# A nanobody interface on an XRE family regulator

The target was an XRE family transcriptional regulator from Coriobacteriia, or possibly one domain of it. The site combined a partly acidic helical surface and its adjoining loops with a C-terminal segment rich in proline and aromatic residues.

Target sequence: MAVTLGRNVKRLRERDRINKTCFAAMVGIGRPQLNKIEKGTANVRLSMVEELADALETTPEKLLFEQFDPTSIAIPRKAPDWQFDPYS

Starting nanobody (VHH) sequence: QVQLVESGGGLVQPGGSLRLSCVASGFTITESKYVAMGWFRQAPGKEREGLSRIDGGSSGRTSYSDSVKGRFTISRDNAKNTVYLQMNSLKPEDTAVYYCARLKVAKNGAIVYAYWGQGTQVTVSS

Modelled complex:
Amino acid sequence: MAVTLGRNVKRLRERDRINKTCFAAMVGIGRPQLNKIEKGTANVRLSMVEELADALETTPEKLLFEQFDPTSIAIPRKAPDWQFDPYS
Amino acid sequence: QVQLVESGGGLVQPGGSLRLSCVASGFTITESKYVAMGWFRQAPGKEREGLSRIDGGSSGRTSYSDSVKGRFTISRDNAKNTVYLQMNSLKPEDTAVYYCARLKVAKNGAIVYAYWGQGTQVTVSS
């Protein structure tokens, strides 16, 4: 489960074109914790799984169990007009 | 596929009113607290300016720039997946292209990125 969660978090974050530093700040965790989550080596609370799913616009069930196709399109992958420093 | 379609622009006299609509498709505007909807405008020769924002999720919290507060009201119809901007007491300086935006936002409210609609022209002139 932790490996599937990590793979899906990474794939959906990259679909949304959000780098690790920005995504970690976005959901309120440190980048080291995000690294562990994406590698599948974190012990992640269910409340954090819910938070990650919300931020990635999916469900906890899909995030924990589904095999996301990296080419899948639920939201267009067109580049945003701009992205800013999350610490501003 | 995410799409935002603005409508309701046009020519109006000073002091008049317009209501802009933004129909969203490819996502649900209330589904995530990390996704907000906003209105921006860009006058010729000027930078795009943020006007108003309505937060996603059940919150529906609204915010406004000082330049439009008290004159403009953002709202949404969740059943129609549509966001509105009611613009009252319009002035010639409100003349611009108005854009609906899908905003990815952080927990602290900061905008991470924006996806724009095509825009609708609003002209306020005698």

All structures and binding outcomes described here were predicted computationally, and none was measured. Residues are numbered sequentially along each chain, not by an antibody scheme. Each variant carried one swap and was compared with the incumbent, the best design up to that point.

## The CDR1 and CDR3 footprint

The first variant changed tyrosine 113 to tryptophan in CDR3, where the tyrosine lay against the target's Ile18 and Pro80. Predicted binding was greatly reduced. The variant could not be placed reliably, and the larger indole may have been too bulky for the space between these residues.

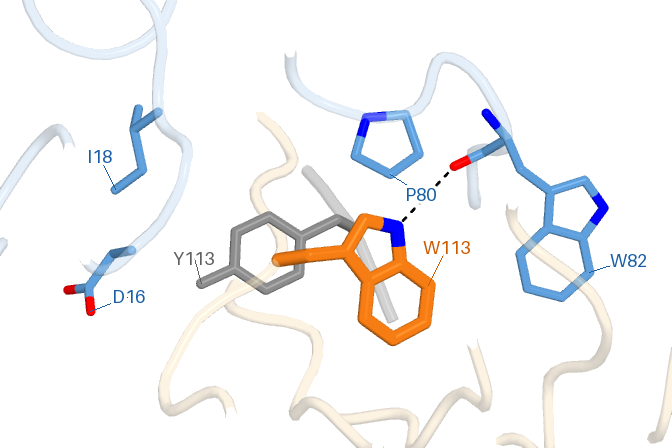
Tyrosine 113 to tryptophan near target Ile18 and Pro80, with the old side chain in gray, the new one in orange and target residues in blue. Each close-up shows one of several predicted models, with close polar atoms joined by dashes; the text follows the consensus of the predictions, so the two can differ.

Alanine 106 to proline altered a CDR3 residue that rested on the target's Met26. The calculation disfavored it and gave no dependable binding geometry. Proline restricts the backbone and removes its amide hydrogen, either of which could have disturbed the loop.

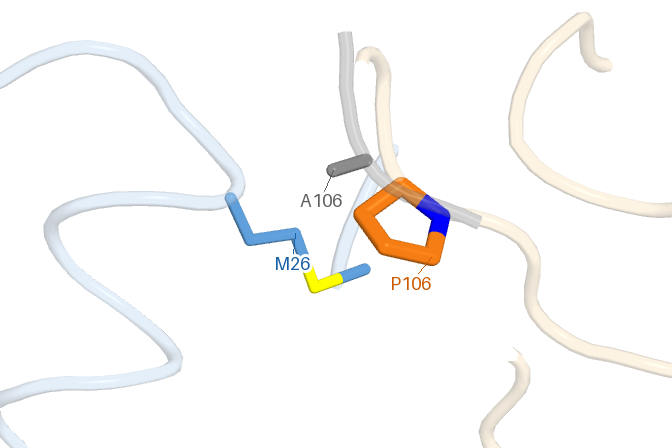
Alanine 106 to proline beside target Met26.

In CDR1, serine 32 to arginine replaced a residue hydrogen bonded to both the backbone and the side chain of target Asp54. The modelled interaction got weaker, leaving the new contacts uncertain. Although arginine complements aspartate in charge, it was probably too long to reproduce serine's close bonding.

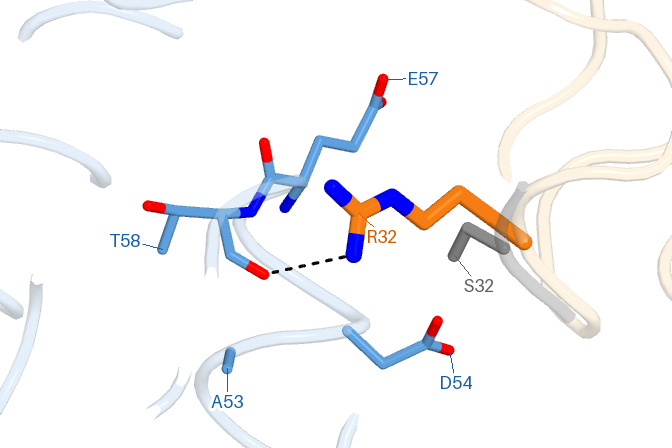
Serine 32 to arginine near target Asp54 and Glu57.

Alanine 114 to serine added a hydroxyl to a CDR3 residue that only grazed the target's Pro80. Predicted binding was essentially unchanged, and the swap was not kept. The binder shifted, and the serine found no lasting partner on the target.

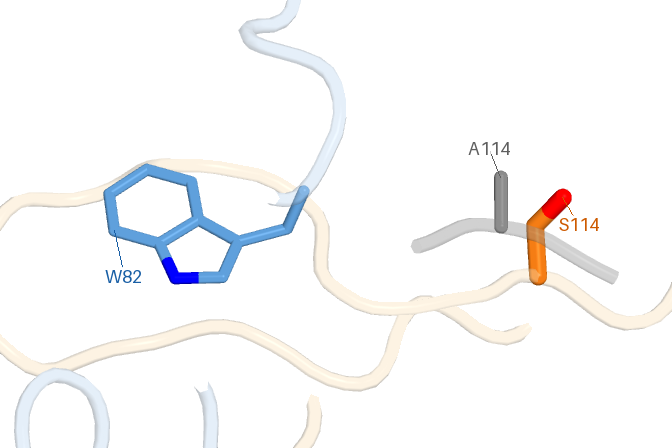
Alanine 114 to serine, shown with target Trp82.

Tyrosine 34 to histidine changed a CDR1 ring that contacted target Met26, Val27, Glu51, Asp54 and Ala55 and hydrogen bonded to Glu51. Predicted affinity decreased sharply. No trustworthy complex emerged, but a smaller, more polar ring would be expected to cover this helical patch less well.

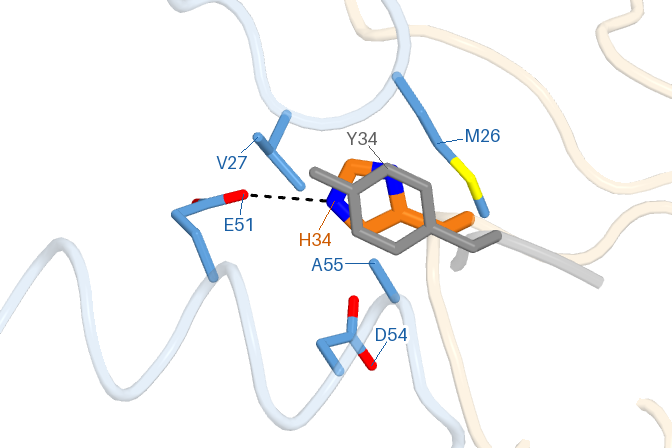
Tyrosine 34 to histidine among target Met26, Val27, Glu51, Asp54 and Ala55.

Lysine 107 to tyrosine involved a CDR3 residue that bonded backbone to backbone with target Met26, touched Val27 and formed a salt bridge with Glu51. Predicted binding was weaker. With the variant's placement uncertain, both the lost charge and the rigid ring remained plausible causes.

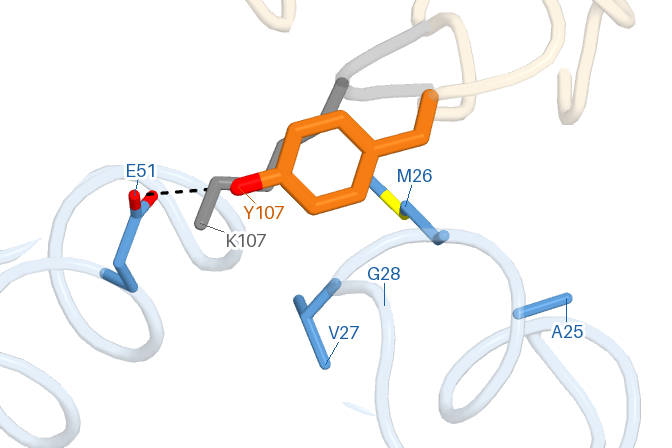
Lysine 107 to tyrosine near target Met26, Val27 and Glu51.

## CDR3 along the C-terminal segment

Tyrosine 113 to asparagine put a short amide in place of the ring lying against target Ile18 and Pro80. The modelled interaction stayed about as strong, so the incumbent remained. In a shifted complex, Asn113 hydrogen bonded to the backbone of target Asp16, and the binder's Trp116 gained contact with Pro80. These gains may have offset the loss of the ring.

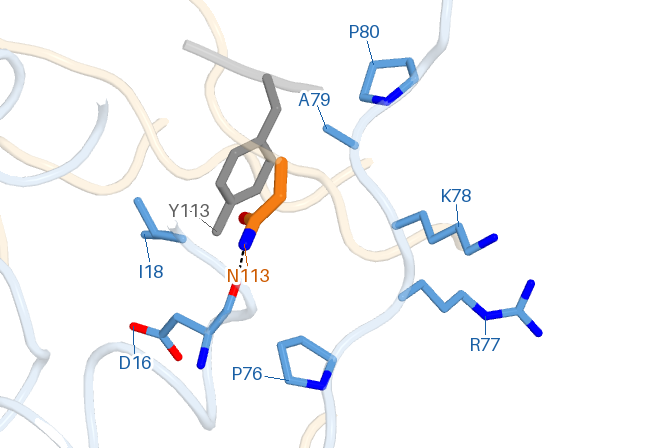
Tyrosine 113 to asparagine near target Asp16, Ile18 and Pro80.

Isoleucine 111 to tryptophan enlarged a side chain nestled against the target's Trp82 and Phe84. Predicted affinity decreased, and the complex was poorly defined. These aromatic neighbors perhaps accommodated a compact aliphatic group more easily than another large ring.

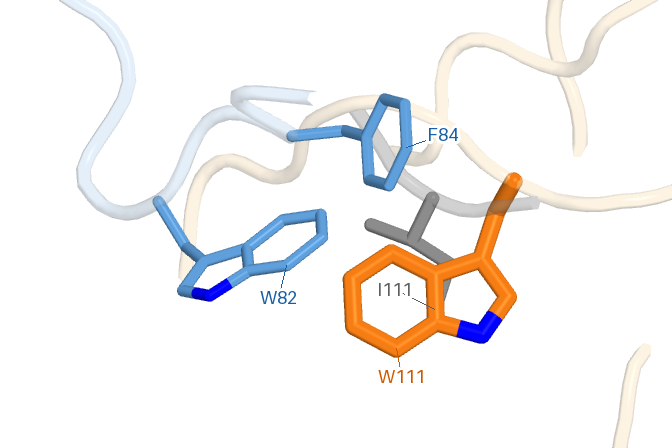
Isoleucine 111 to tryptophan beside target Trp82 and Phe84.

Next to it, alanine 110 to isoleucine extended a residue in contact with target Phe84. This variant was disfavored by the calculation. Its contacts could not be assigned, though a branched side chain may have crowded a place suited to a methyl group.

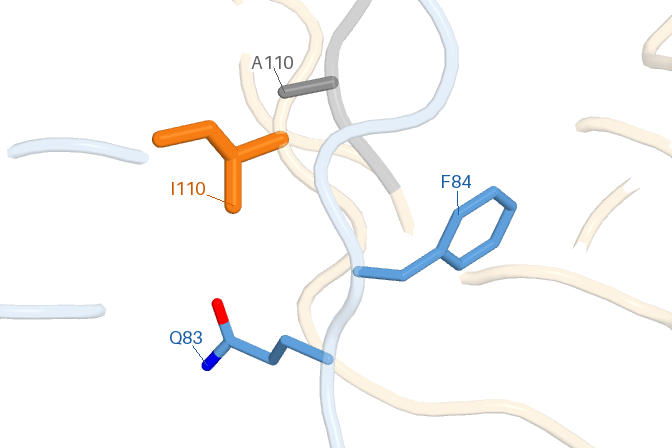
Alanine 110 to isoleucine near target Gln83 and Phe84.

Alanine 114 to glutamine returned to the residue in marginal contact with target Pro80. Predicted binding was reduced, with no reliable arrangement of the chains. Since serine had been tolerated, length seemed a likelier problem than polarity.

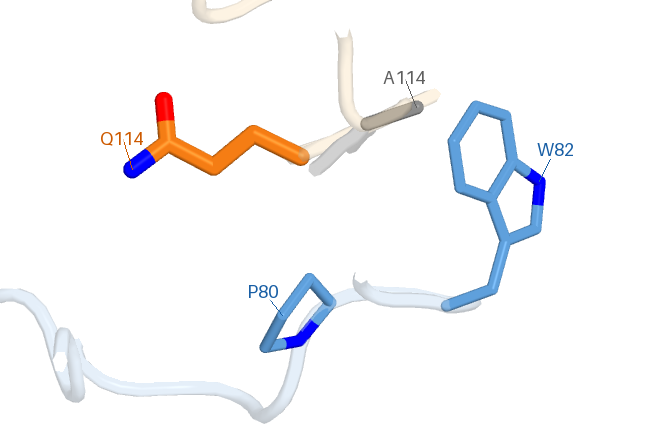
Alanine 114 to glutamine near target Pro80 and Trp82, with the variant superimposed on the earlier design's pose.

Asparagine 108 to glycine removed a side chain that had no consistent contact with the target. The modelled interaction weakened, and the binding geometry became uncertain. Contacts did not explain this result, although glycine may have loosened the loop.

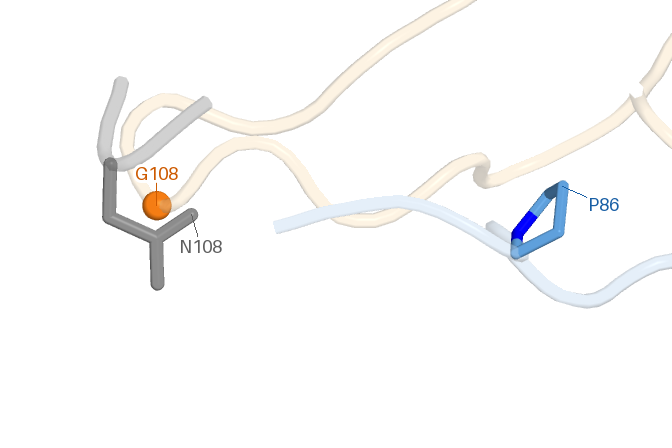
Asparagine 108 to glycine, shown with target Pro86.

## Around the target's charged residues

Valine 35 to tyrosine placed a ring at a CDR1 position that lightly brushed target Glu57. Predicted binding was weaker, and no clear placement was found. So faint a contact offered little explanation, but the added bulk could have displaced neighboring binder residues.

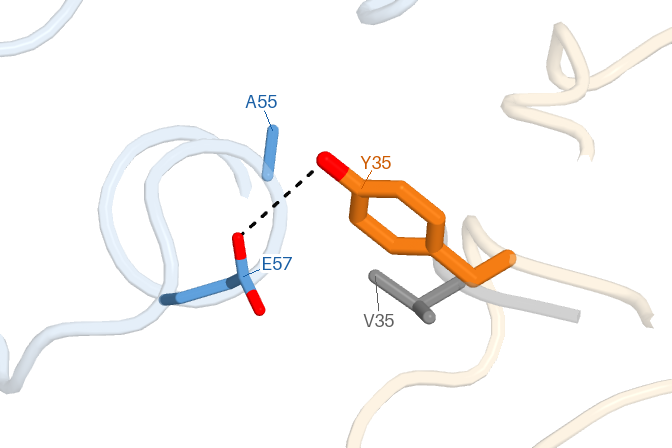
Valine 35 to tyrosine near target Ala55 and Glu57.

Tyrosine 115 to aspartate introduced an acid where the CDR3 ring had leaned on target Lys78. Predicted affinity hardly moved, and the swap was set aside. Asp115 made no persistent target contact, suggesting that the ring contributed little in this design.

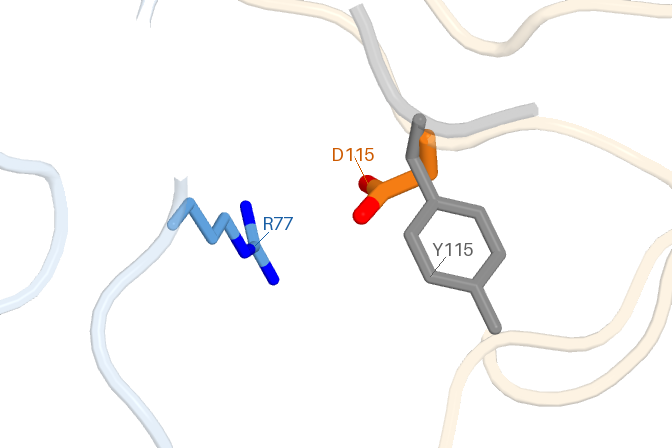
Tyrosine 115 to aspartate near target Arg77, with the old binder superimposed on the new pose.

Arginine 102 to glycine changed the CDR3 residue that formed a salt bridge with target Glu57. The calculation strongly disfavored it. No credible complex remained, probably because the swap both removed the charge pair and made the base of the loop more flexible.

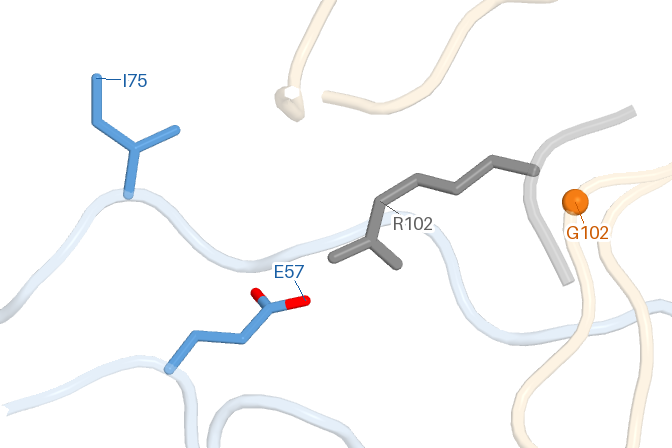
Arginine 102 to glycine near target Glu57 and Ile75.

Glutamate 31 to glycine changed a CDR1 residue that only just reached target Asp54. Predicted binding was improved, and this variant replaced the starting design as the incumbent. Gly31 touched Asp54 just as faintly, so direct contacts did not account for the gain. Relief of repulsion from the acidic surface, or extra backbone freedom, may have been responsible.

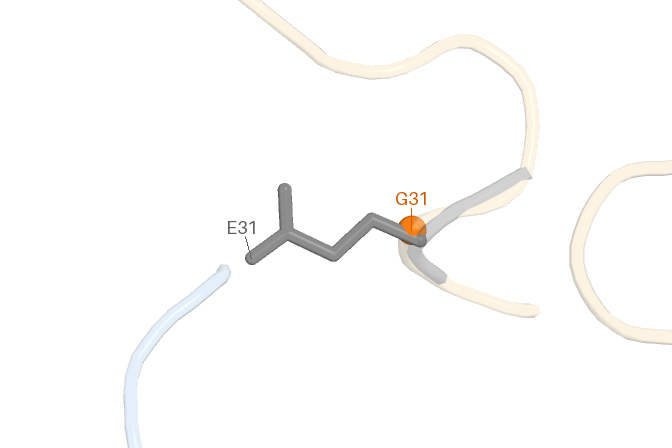
Glutamate 31 to glycine, with the old binder superimposed on the new pose and no target residue near enough to draw.

With Gly31 in place, serine 32 to lysine again replaced the residue hydrogen bonded to target Asp54. The modelled interaction became much weaker, and the binder could not be positioned with confidence. As with arginine, a long cationic side chain appeared to be a poor substitute for a small hydroxyl.

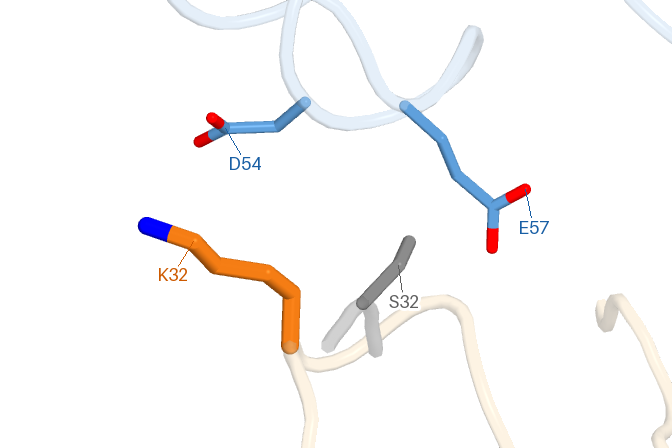
Serine 32 to lysine near target Asp54 and Glu57.

## The binder's interface tyrosines

Tyrosine 113 to glutamine, also on the Gly31 background, exchanged the ring contacting target Ile18 and Pro80 for a flexible amide. Predicted affinity increased, and the variant became the incumbent. Gln113 kept both contacts, hydrogen bonded to the backbones of target Asp16 and Arg17, and both touched and hydrogen bonded to Gln83. Glutamine seemed long enough to bridge the two parts of the site, unlike asparagine, without the bulk of tryptophan.

Elsewhere, the binder's Ser32 settled against Asp54, the backbone of its Lys33 bonded to that same target residue, and its Tyr115 bonded to the backbone of target Lys78. In exchange, binder Tyr34 lost its packing against Glu51, binder Lys107 its salt bridge to Glu51, and binder Ile111 its contact with Phe84.

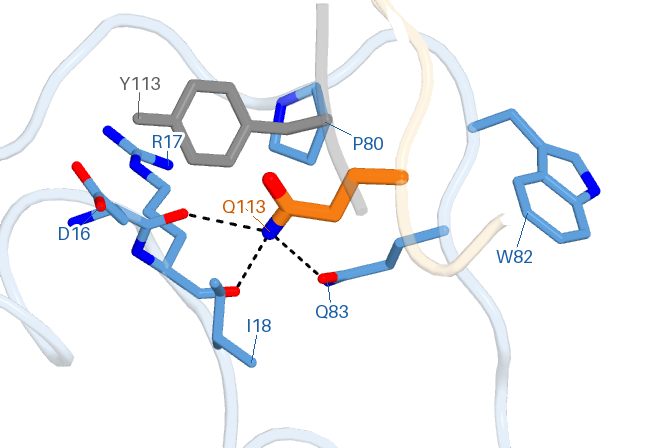
Tyrosine 113 to glutamine among target Asp16, Arg17, Ile18, Pro80 and Gln83.

Tyrosine 115 to lysine altered a residue that now lay along target Lys78, Ala79 and Pro80 and hydrogen bonded to the Lys78 backbone. Predicted binding was far weaker. Lys115 held no stable contact, the binder moved, and its Ser32 and Lys33 lost their recently gained interactions with Asp54. Repulsion from target Arg77 and Lys78 could explain why lysine fared worse than aspartate had, although the tyrosine was also more fully engaged in this incumbent.

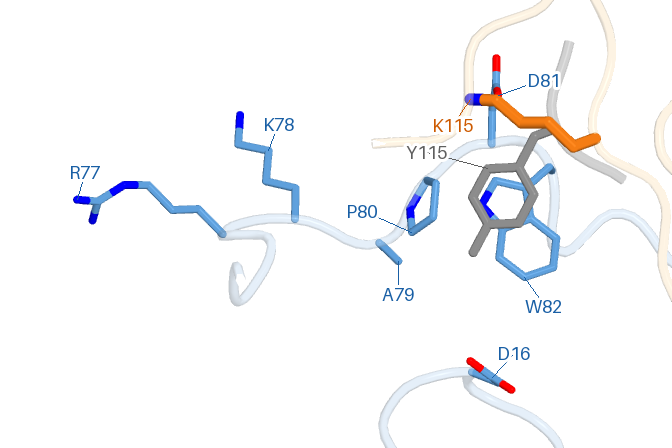
Tyrosine 115 to lysine near target Arg77, Lys78, Ala79 and Pro80.

Tyrosine 34 to histidine was then made in this incumbent, where the tyrosine contacted target Met26, Val27, Asp54 and Ala55 and hydrogen bonded to Glu51. Once more, predicted affinity decreased steeply. His34 preserved the hydrogen bond and most of the packing but no longer reached Val27, while binder Gln113 lost its hydrogen bond to target Gln83. The value of tyrosine therefore seemed to depend on its size and nonpolar surface, beyond the bond to Glu51.

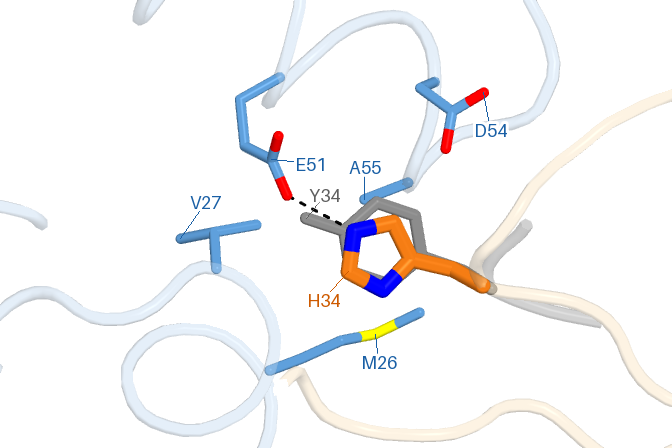
Tyrosine 34 to histidine, shown with target Met26, Val27, Glu51, Asp54 and Ala55.

## The interface as a whole

The best design carried two swaps, glutamate 31 to glycine and tyrosine 113 to glutamine. Its predicted binding was much stronger than that of the starting nanobody, although the interface was modelled with only moderate confidence.

Final nanobody sequence: QVQLVESGGGLVQPGGSLRLSCVASGFTITGSKYVAMGWFRQAPGKEREGLSRIDGGSSGRTSYSDSVKGRFTISRDNAKNTVYLQMNSLKPEDTAVYYCARLKVAKNGAIVQAYWGQGTQVTVSS

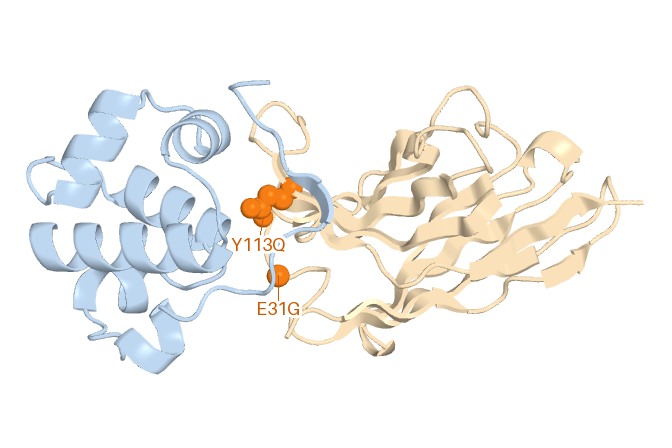
The final complex, with the target in pale blue, the binder in pale orange and side chains that differ from the start as orange spheres.

On the helical side of the site, the predictions favored a binder with serine at 32 to bond closely with Asp54, tyrosine at 34 to cover the patch around Met26 and Val27, and arginine at 102 to pair with Glu57. Glycine was preferred to glutamate at 31, and lysine to tyrosine at 107. The binder's Lys33 and Lys104 also formed salt bridges with target acids, but neither was varied.

Toward the C-terminal segment, the predictions favored glutamine at 113 to link the target's Asp16 and Arg17 with Gln83, and isoleucine at 111 against Trp82. Tyrosine at 115 lay along the target's Lys78 to Pro80, while binder Val112 and Ala114 paired with the target's backbone as strands do. The changes to avoid, by these calculations, were long cationic side chains at 32 or 115, substantial added bulk at 35, 110, 111, 113 or 114, histidine at 34, proline at 106, and glycine at 102 or 108.